# Shaping a minibinder against a Clostridium membrane protein

The binder covers a patch of β-strands, an adjoining loop rich in aspartates, and a short helical stretch toward the target's N-terminus. The target is a predicted membrane protein from Clostridium, possibly just one domain of it, and the binder has 67 residues in three helices. All structures and binding changes here come from computation, not laboratory measurement.

Target sequence: MKKLFIILFSIIMISFNGCRANSSELIENDNSKNNAKLVEAIFAVTGLDNSNEDKYTYYYEDLNDDGVDEVIVCLWGADFGGDESKTMIIFAQRDEGYEYISKTKNINGPIYITDNITNGYRDIVVNAISETKNNNFNVILKYVDETYPVNAATSEEVDINNINIKDKLADDLTDDFGMNLQSVMDS

Starting binder: SAQIEFNFYRRQIRAAQPNIDLRPEFSDDLRAELQALVDQMKAHLAAGQFDEVEALIQEYKAKVRAA

The two are predicted to dock like this:
Amino acid sequence: MKKLFIILFSIIMISFNGCRANSSELIENDNSKNNAKLVEAIFAVTGLDNSNEDKYTYYYEDLNDDGVDEVIVCLWGADFGGDESKTMIIFAQRDEGYEYISKTKNINGPIYITDNITNGYRDIVVNAISETKNNNFNVILKYVDETYPVNAATSEEVDINNINIKDKLADDLTDDFGMNLQSVMDS
Amino acid sequence: SAQIEFNFYRRQIRAAQPNIDLRPEFSDDLRAELQALVDQMKAHLAAGQFDEVEALIQEYKAKVRAA
């Protein structure tokens, strides 16, 4: 009887250890050195320099299933049309840094990564900001011509309930978790 | 699904340390308060307690907005 309980307990521990590996990596804090390199990549794409009026946040997601996460950056502030409309920049991670993929304006949260694949990349659902619609509406962004769309407001409207979701990246995009878009000189 | 919720909260928590460190307008007292909230978020997430993580995230946001 005691030997059977030990075996069952060991089986449970093995299953927990498998889950622990993913959880351990995902709970670790991000490194501020990595943020400095990301800010440099953002400046290269946007032509901005140090500004203490803009904010950003970022998410890691493997959009093309190649085993290397892309970086999905959301930016807001005076250089991006204010706090209510966000810009999303996507980078591929490379050995030497970040490679630009796309820049999409007029987005807000929530942001979803779908199970739908277009040209090897997962479709992305965002809220779109448009002057012609007073309500939040979801649009789907598809990888076409080696990029994602430049403007969410003119992208295809979708019902999120009809789409299989892989991940939810953000609920909202507010200053509460925003970092200052500034180059950090140290480290 | 539970995996989607776990990944969502993990992303929020994982970005919190750079948020605390890279906002020069945060006072030392605010940084300490926010860090304590993040530490509690991590413990609750590791235990699968999503409602507790959400409540702590809302408390974090309220402290940032009040500053």

Mutations are always in the binder. Each design is built on and compared with the incumbent, the best design so far, which is initially the starting binder.

## 1. Q12L, R14L, L22H, R23S

With Q12L, R14L, L22H and R23S, the binder is predicted to hold the target less tightly. In the incumbent's first helix, Q12 rests on target F177, R14 forms a salt bridge with target D30, and L22 meets target N35. R23, in the following loop, hydrogen-bonds to the target backbone at D175 and G178. The mutant cannot be placed reliably, and no single mutation can be blamed.

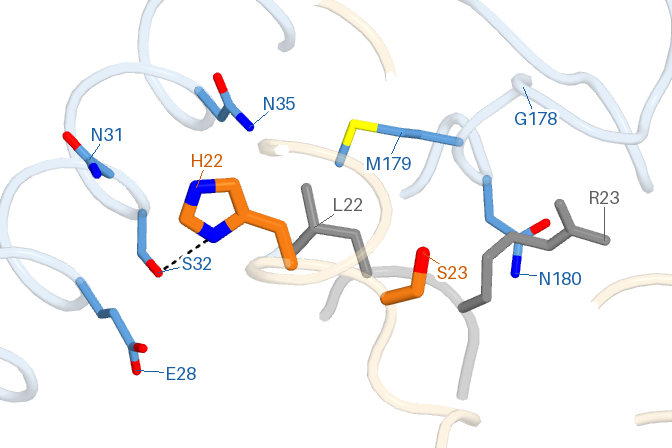
L22H and R23S near target N35, G178 and M179, with old side chains gray, new ones orange and target residues blue. The close-ups each come from a single predicted structure, whose polar contacts are dashed; the description keeps to bonds found in a majority of the models.

## 2. R11Y

R11Y, in helix 1, has a roughly neutral influence on predicted binding and is not kept. The arginine forms salt bridges with target E61 and D167. Tyrosine gives these up but still lies against target Y59 and L169, and it hydrogen-bonds to target E61 and the backbone of target Y60. The positive charge appears replaceable.

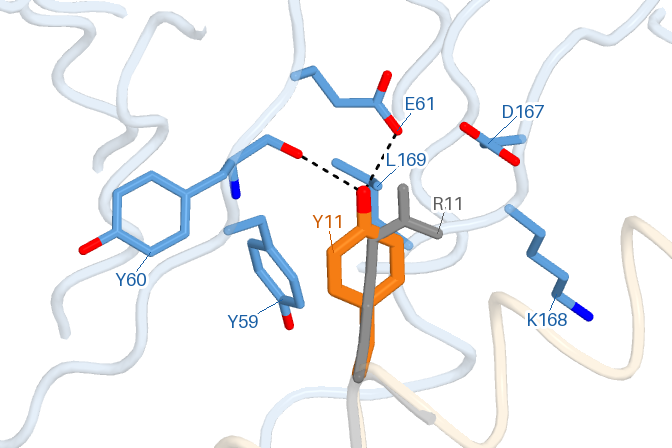
R11Y beside target Y59, Y60, E61, D167 and L169.

## 3. R11L, K42V, L45A, V64I

This design carries R11L, K42V, L45A and V64I, and predicted affinity worsens. Leucine cannot form the salt bridges of binder R11, nor valine the side-chain hydrogen bonds of a lysine; in the incumbent, K42 bonds to target N29. Binder L45 and V64 originally touch target I27 and D176, respectively. No dependable complex emerges to show which change matters.

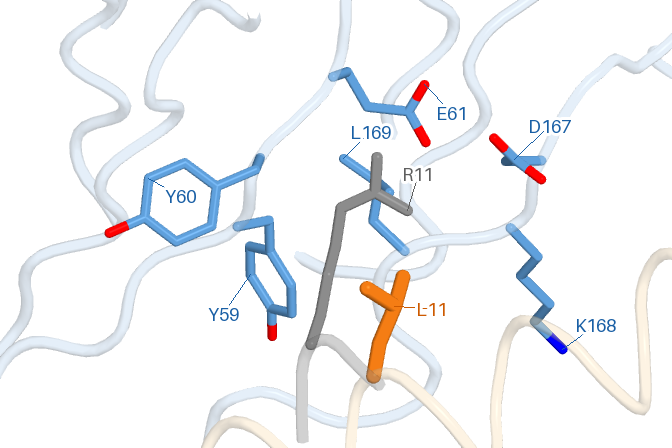
R11L with target Y59, E61, D167 and L169.

## 4. L22F, A46G, K61Y, R65K

With L22F, A46G, K61Y and R65K, the binder is expected to bind less avidly. In the incumbent, L22 touches target N35 and A46 grazes target I27, while K61 and R65 in helix 3 pair with target D172 and D176. Losing a charge or putting flexible glycine in helix 2 could be costly, but the mutant's placement is uncertain and the effects cannot be separated.

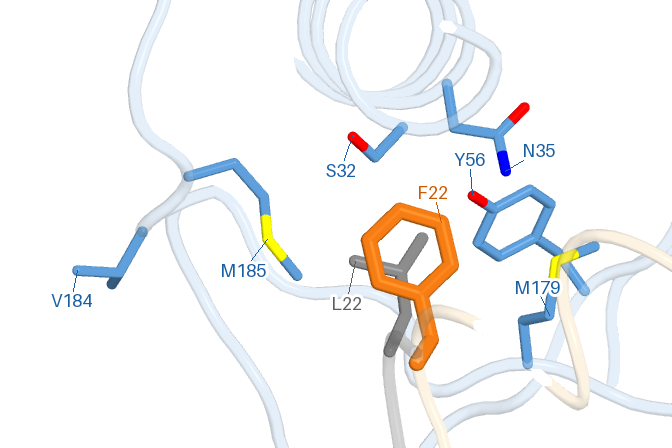
L22F among target S32, N35, Y56 and M179.

## 5. P24S

P24S, in the loop after helix 1, leaves modelled binding about the same and is not adopted. Proline and serine both only brush target N180, so this side chain probably contributes little.

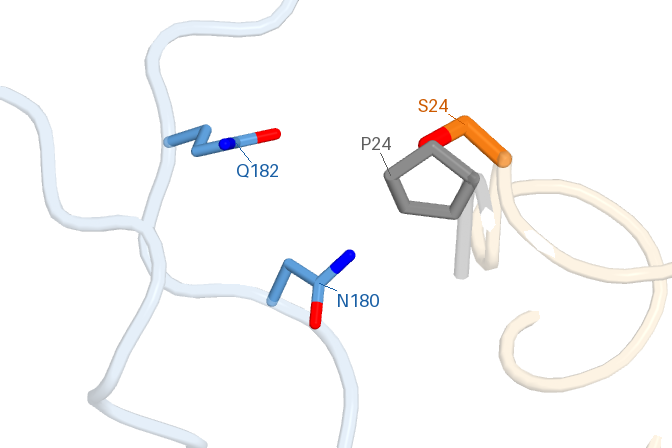
P24S near target N180 and Q182.

## 6. V64R

The mutation is V64R, and predicted affinity falls. In helix 3, the valine sits against target D176. Arginine might seem a natural partner for that aspartate, yet the mutant has no trustworthy binding position. It may be too long, or unwelcome beside the positive charges of binder K61 and R65.

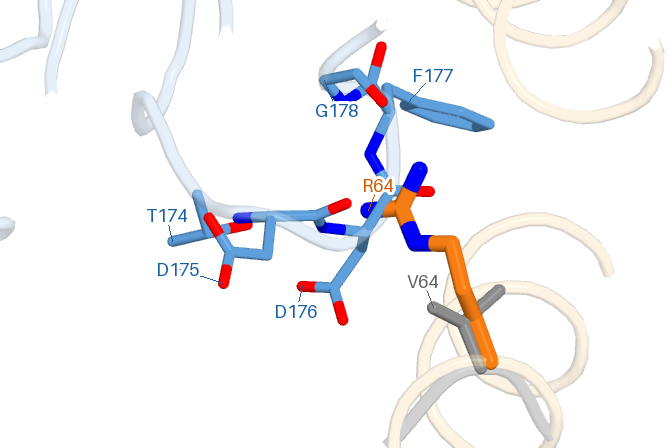
V64R laid onto the earlier design's pose, near target D175, D176 and F177.

## 7. L45F

With L45F, the binder is predicted to bind much as before, so the incumbent stays. Either side chain reaches from helix 2 to target I27, while binder Q12 loses touch with target F177. The larger ring seems tolerated without adding anything useful.

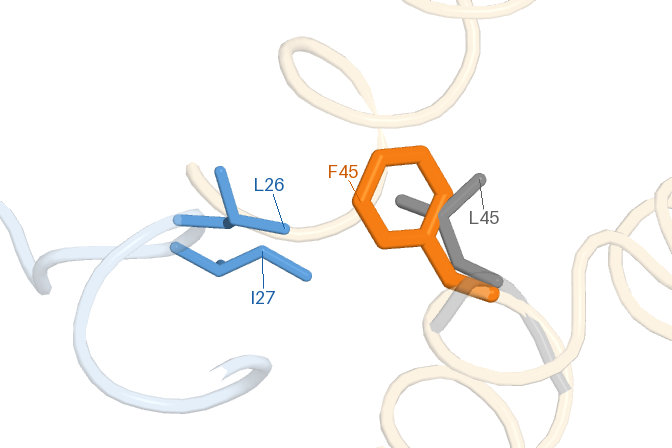
L45F by target L26 and I27, with the old binder laid onto the new pose.

## 8. R11V, R14Y, A15W, E25N

Together, R11V, R14Y, A15W and E25N have little net influence on computed binding, and none is kept. Binder A15 has no stable contact, whereas tryptophan spreads over target T57, Y58, Y59 and M179 and hydrogen-bonds to the Y58 backbone. Binder V11 and Y14 touch target Y59 and Y58, respectively, but both arginines' salt bridges disappear, as does the faint contact of binder E25 with target N180. The binder shifts, and its Q17 leaves target N29. Gains and losses may cancel.

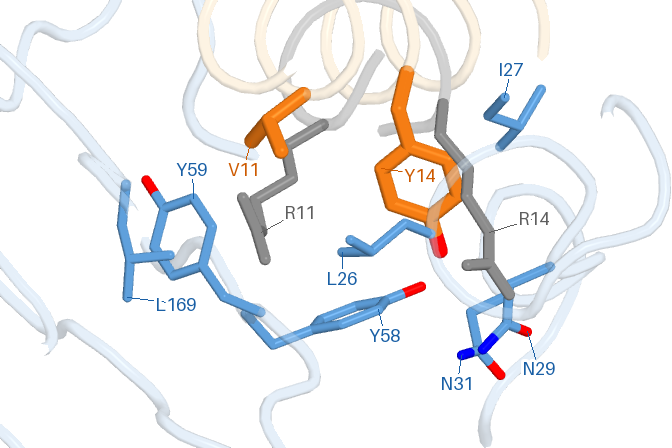
R14Y and R11V with target N29, Y58, Y59 and L169.

## 9. R11T, A15T, E33Q, K42A

This design carries R11T, A15T, E33Q and K42A, and predicted affinity improves greatly, making it the incumbent. Binder T11 lies against target Y59 and L169 without the old salt bridges, and T15 gains a contact with target F177. Binder A42 meets target S23 and I27, giving up the lysine's hydrogen bond to target N29. Binder position 33 has no lasting contact before or after.

The binder also resettles. Its Q12 trades contact with target F177 for a hydrogen bond to the backbone of target L169, its R14 bonds to the backbone of target E25 and L26, and its Q17 leaves target N29. Shorter side chains at 11 and 42 may permit a better fit, though no mutation can be credited alone.

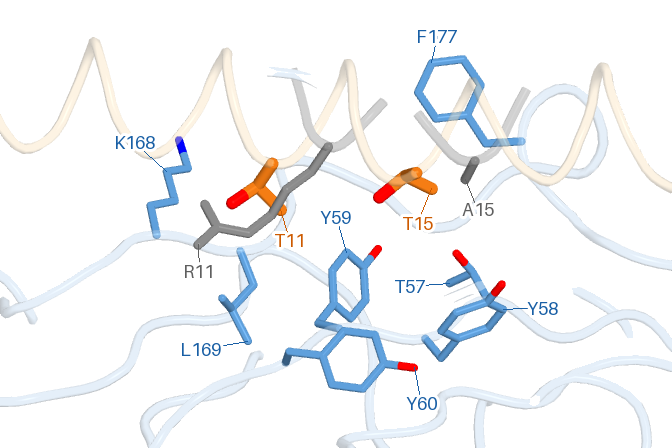
R11T and A15T beside target Y59, L169 and F177.

## 10. T15W

With T15W, the binder is expected to bind far less avidly, so threonine stays. Tryptophan keeps the contact with target F177 and adds target T57, Y58, Y59 and M179, much as in design 8. Elsewhere, however, binder F6, N7 and I13 lose their respective contacts with target L26, D167 and I27. The bulky ring may lever helix 1 away, a cost that could have been absent or masked in design 8's different setting.

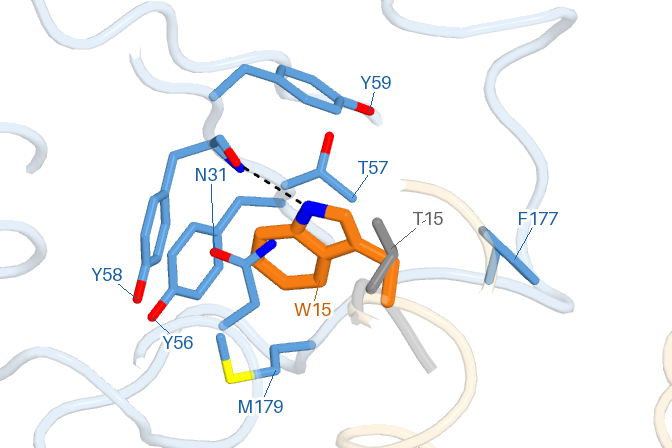
T15W among target T57, Y58, Y59, F177 and M179.

## 11. P18M

P18M, within helix 1, favors binding in the prediction and joins the incumbent. Proline touches target Y58, while methionine reaches both Y58 and M179. The binder moves, losing the hydrogen bonds from its R14 to target E25 and L26 and from its N19 to target F177. Added hydrophobic contact, and perhaps relief from a helix-straining proline, seem to outweigh those losses.

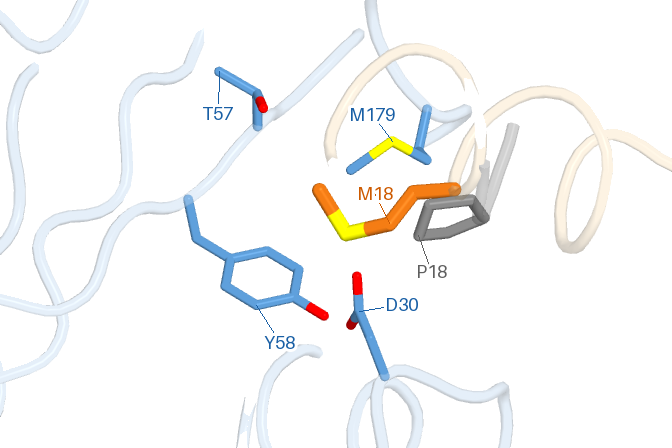
P18M near target Y58 and M179, with the old binder laid onto the new pose.

## 12. N19A

The mutation is N19A, and predicted affinity declines. Late in helix 1, the asparagine nestles against target F177 and G178 and hydrogen-bonds to the G178 backbone. Alanine only skims this loop, and the binder shifts, suggesting that asparagine helps anchor the helix.

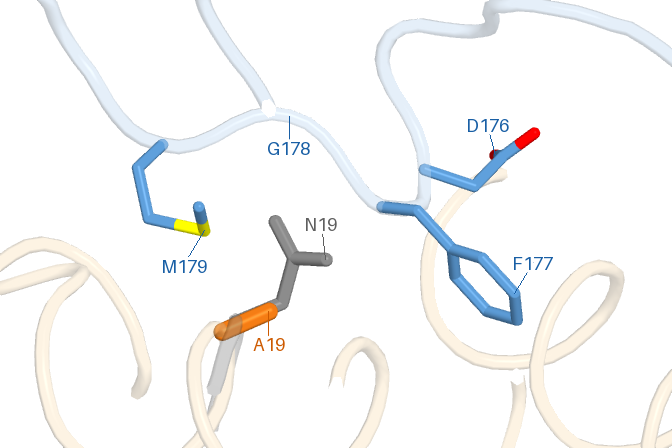
N19A beside target D176, F177, G178 and M179.

## 13. K61M

With K61M, the binder is modelled to bind less tightly. Methionine preserves the lysine's packing against target D176 and F177 but not its salt bridge with target D172. Binder N19 and R23 gain hydrogen bonds to the target backbone, while binder E25 loses one to target N180. Packing alone apparently cannot replace the charge beside this acidic loop.

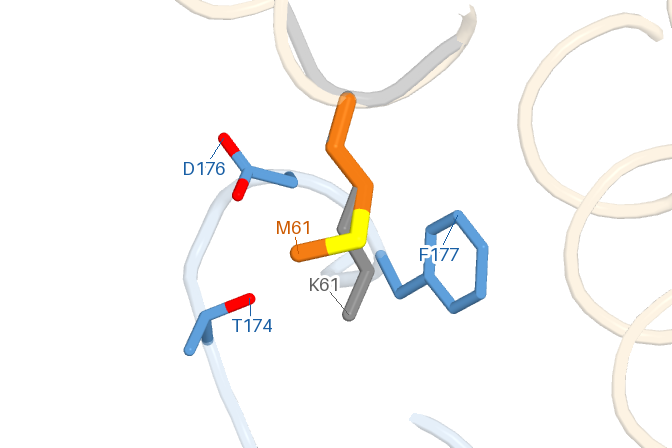
K61M near target D176 and F177, with the old binder laid onto the new pose.

## 14. R10K, R23F, Y60D, K61R

R10K, R23F, Y60D and K61R together strongly disfavor predicted binding. In the incumbent, R10 grazes target I11, R23 bonds to the backbone of target D175 and G178, and binder Y60 and K61 both lean on target F177. Phenylalanine cannot make the arginine's side-chain hydrogen bonds, and Y60D puts a negative charge near an acidic loop. Both are plausible causes, but there is no reliable complex to distinguish them from the two milder swaps.

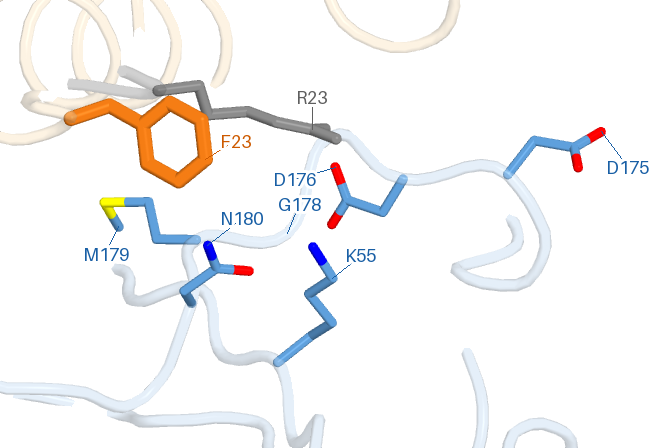
R23F with target K55, D175, G178 and M179.

## 15. L22F

This design carries L22F alone, and predicted affinity improves, so it becomes the incumbent. At the end of helix 1, both side chains touch target N35 and M179, although the binder shifts. The unchanged partners do not explain the gain; the ring may simply fill the space better. The setback in design 4 therefore probably reflects the accompanying mutations or the earlier background.

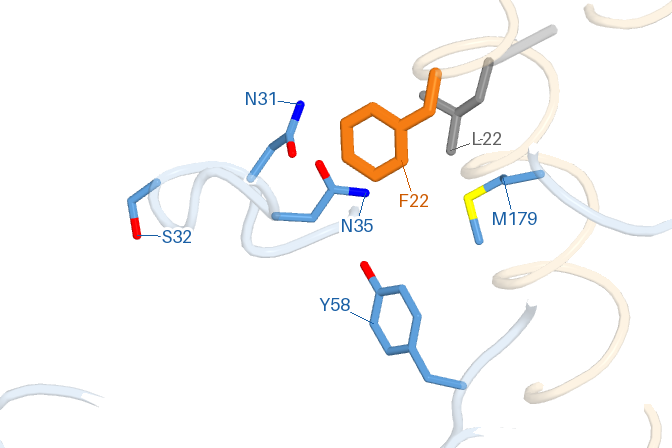
L22F beside target N35, Y58 and M179.

## 16. N19F

With N19F, the binder is predicted to bind far more weakly, and asparagine stays. Phenylalanine still contacts target F177 and G178 but loses the hydrogen bond to the G178 backbone. Binder R23 also lets go of target G178 and M179, and binder E25 of target N180. Together with N19A, this suggests that the site needs a compact hydrogen-bonding side chain.

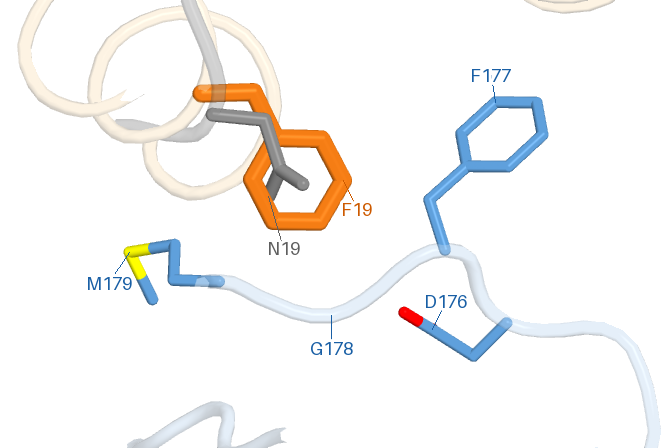
N19F beside target D176, F177, G178 and M179.

## The resulting binder

The best overall is design 15, which carries R11T, A15T, P18M, L22F, E33Q and K42A. Its interface is confidently modelled, and its predicted binding is far better than that of the starting binder.

Final sequence: SAQIEFNFYRTQIRTAQMNIDFRPEFSDDLRAQLQALVDQMAAHLAAGQFDEVEALIQEYKAKVRAA

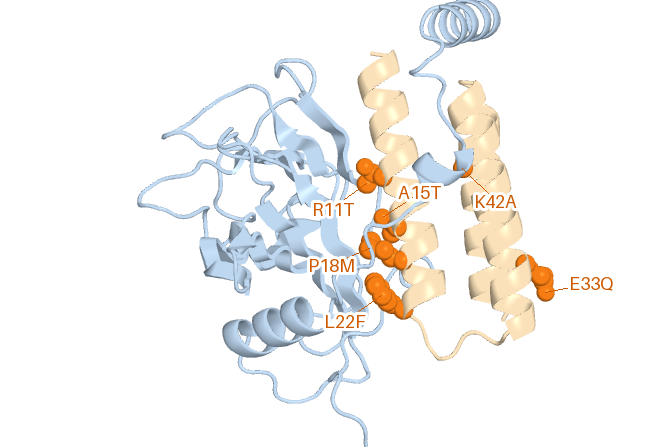
The whole final complex, with the target pale blue, the binder pale orange and side chains that differ from the start as orange spheres.

## What this target wants

The predictions favor an interface carried mainly by helix 1, with hydrophobic side chains at binder positions 18 and 22 around target M179. They also favor threonines at 11 and 15, facing target Y59 and F177, and alanine at 42 against target S23 and I27, though these are supported only as a group with E33Q. Binder F6, I13, V38 and L45 cover target L26 and I27.

Along the target's acidic loop, the preferred binder keeps N19 and R23 for hydrogen bonds to the backbone, Y60 against target F177, and positive charges at 61 and 65 opposite target D172 and D176. Of these, only N19 and K61 are tested individually.

The predictions argue against tryptophan at binder position 15 in the improved fit, alanine or phenylalanine at 19, methionine at 61 and arginine at 64. Extra bulk appears worthwhile only where it leaves most of the surrounding interface seated.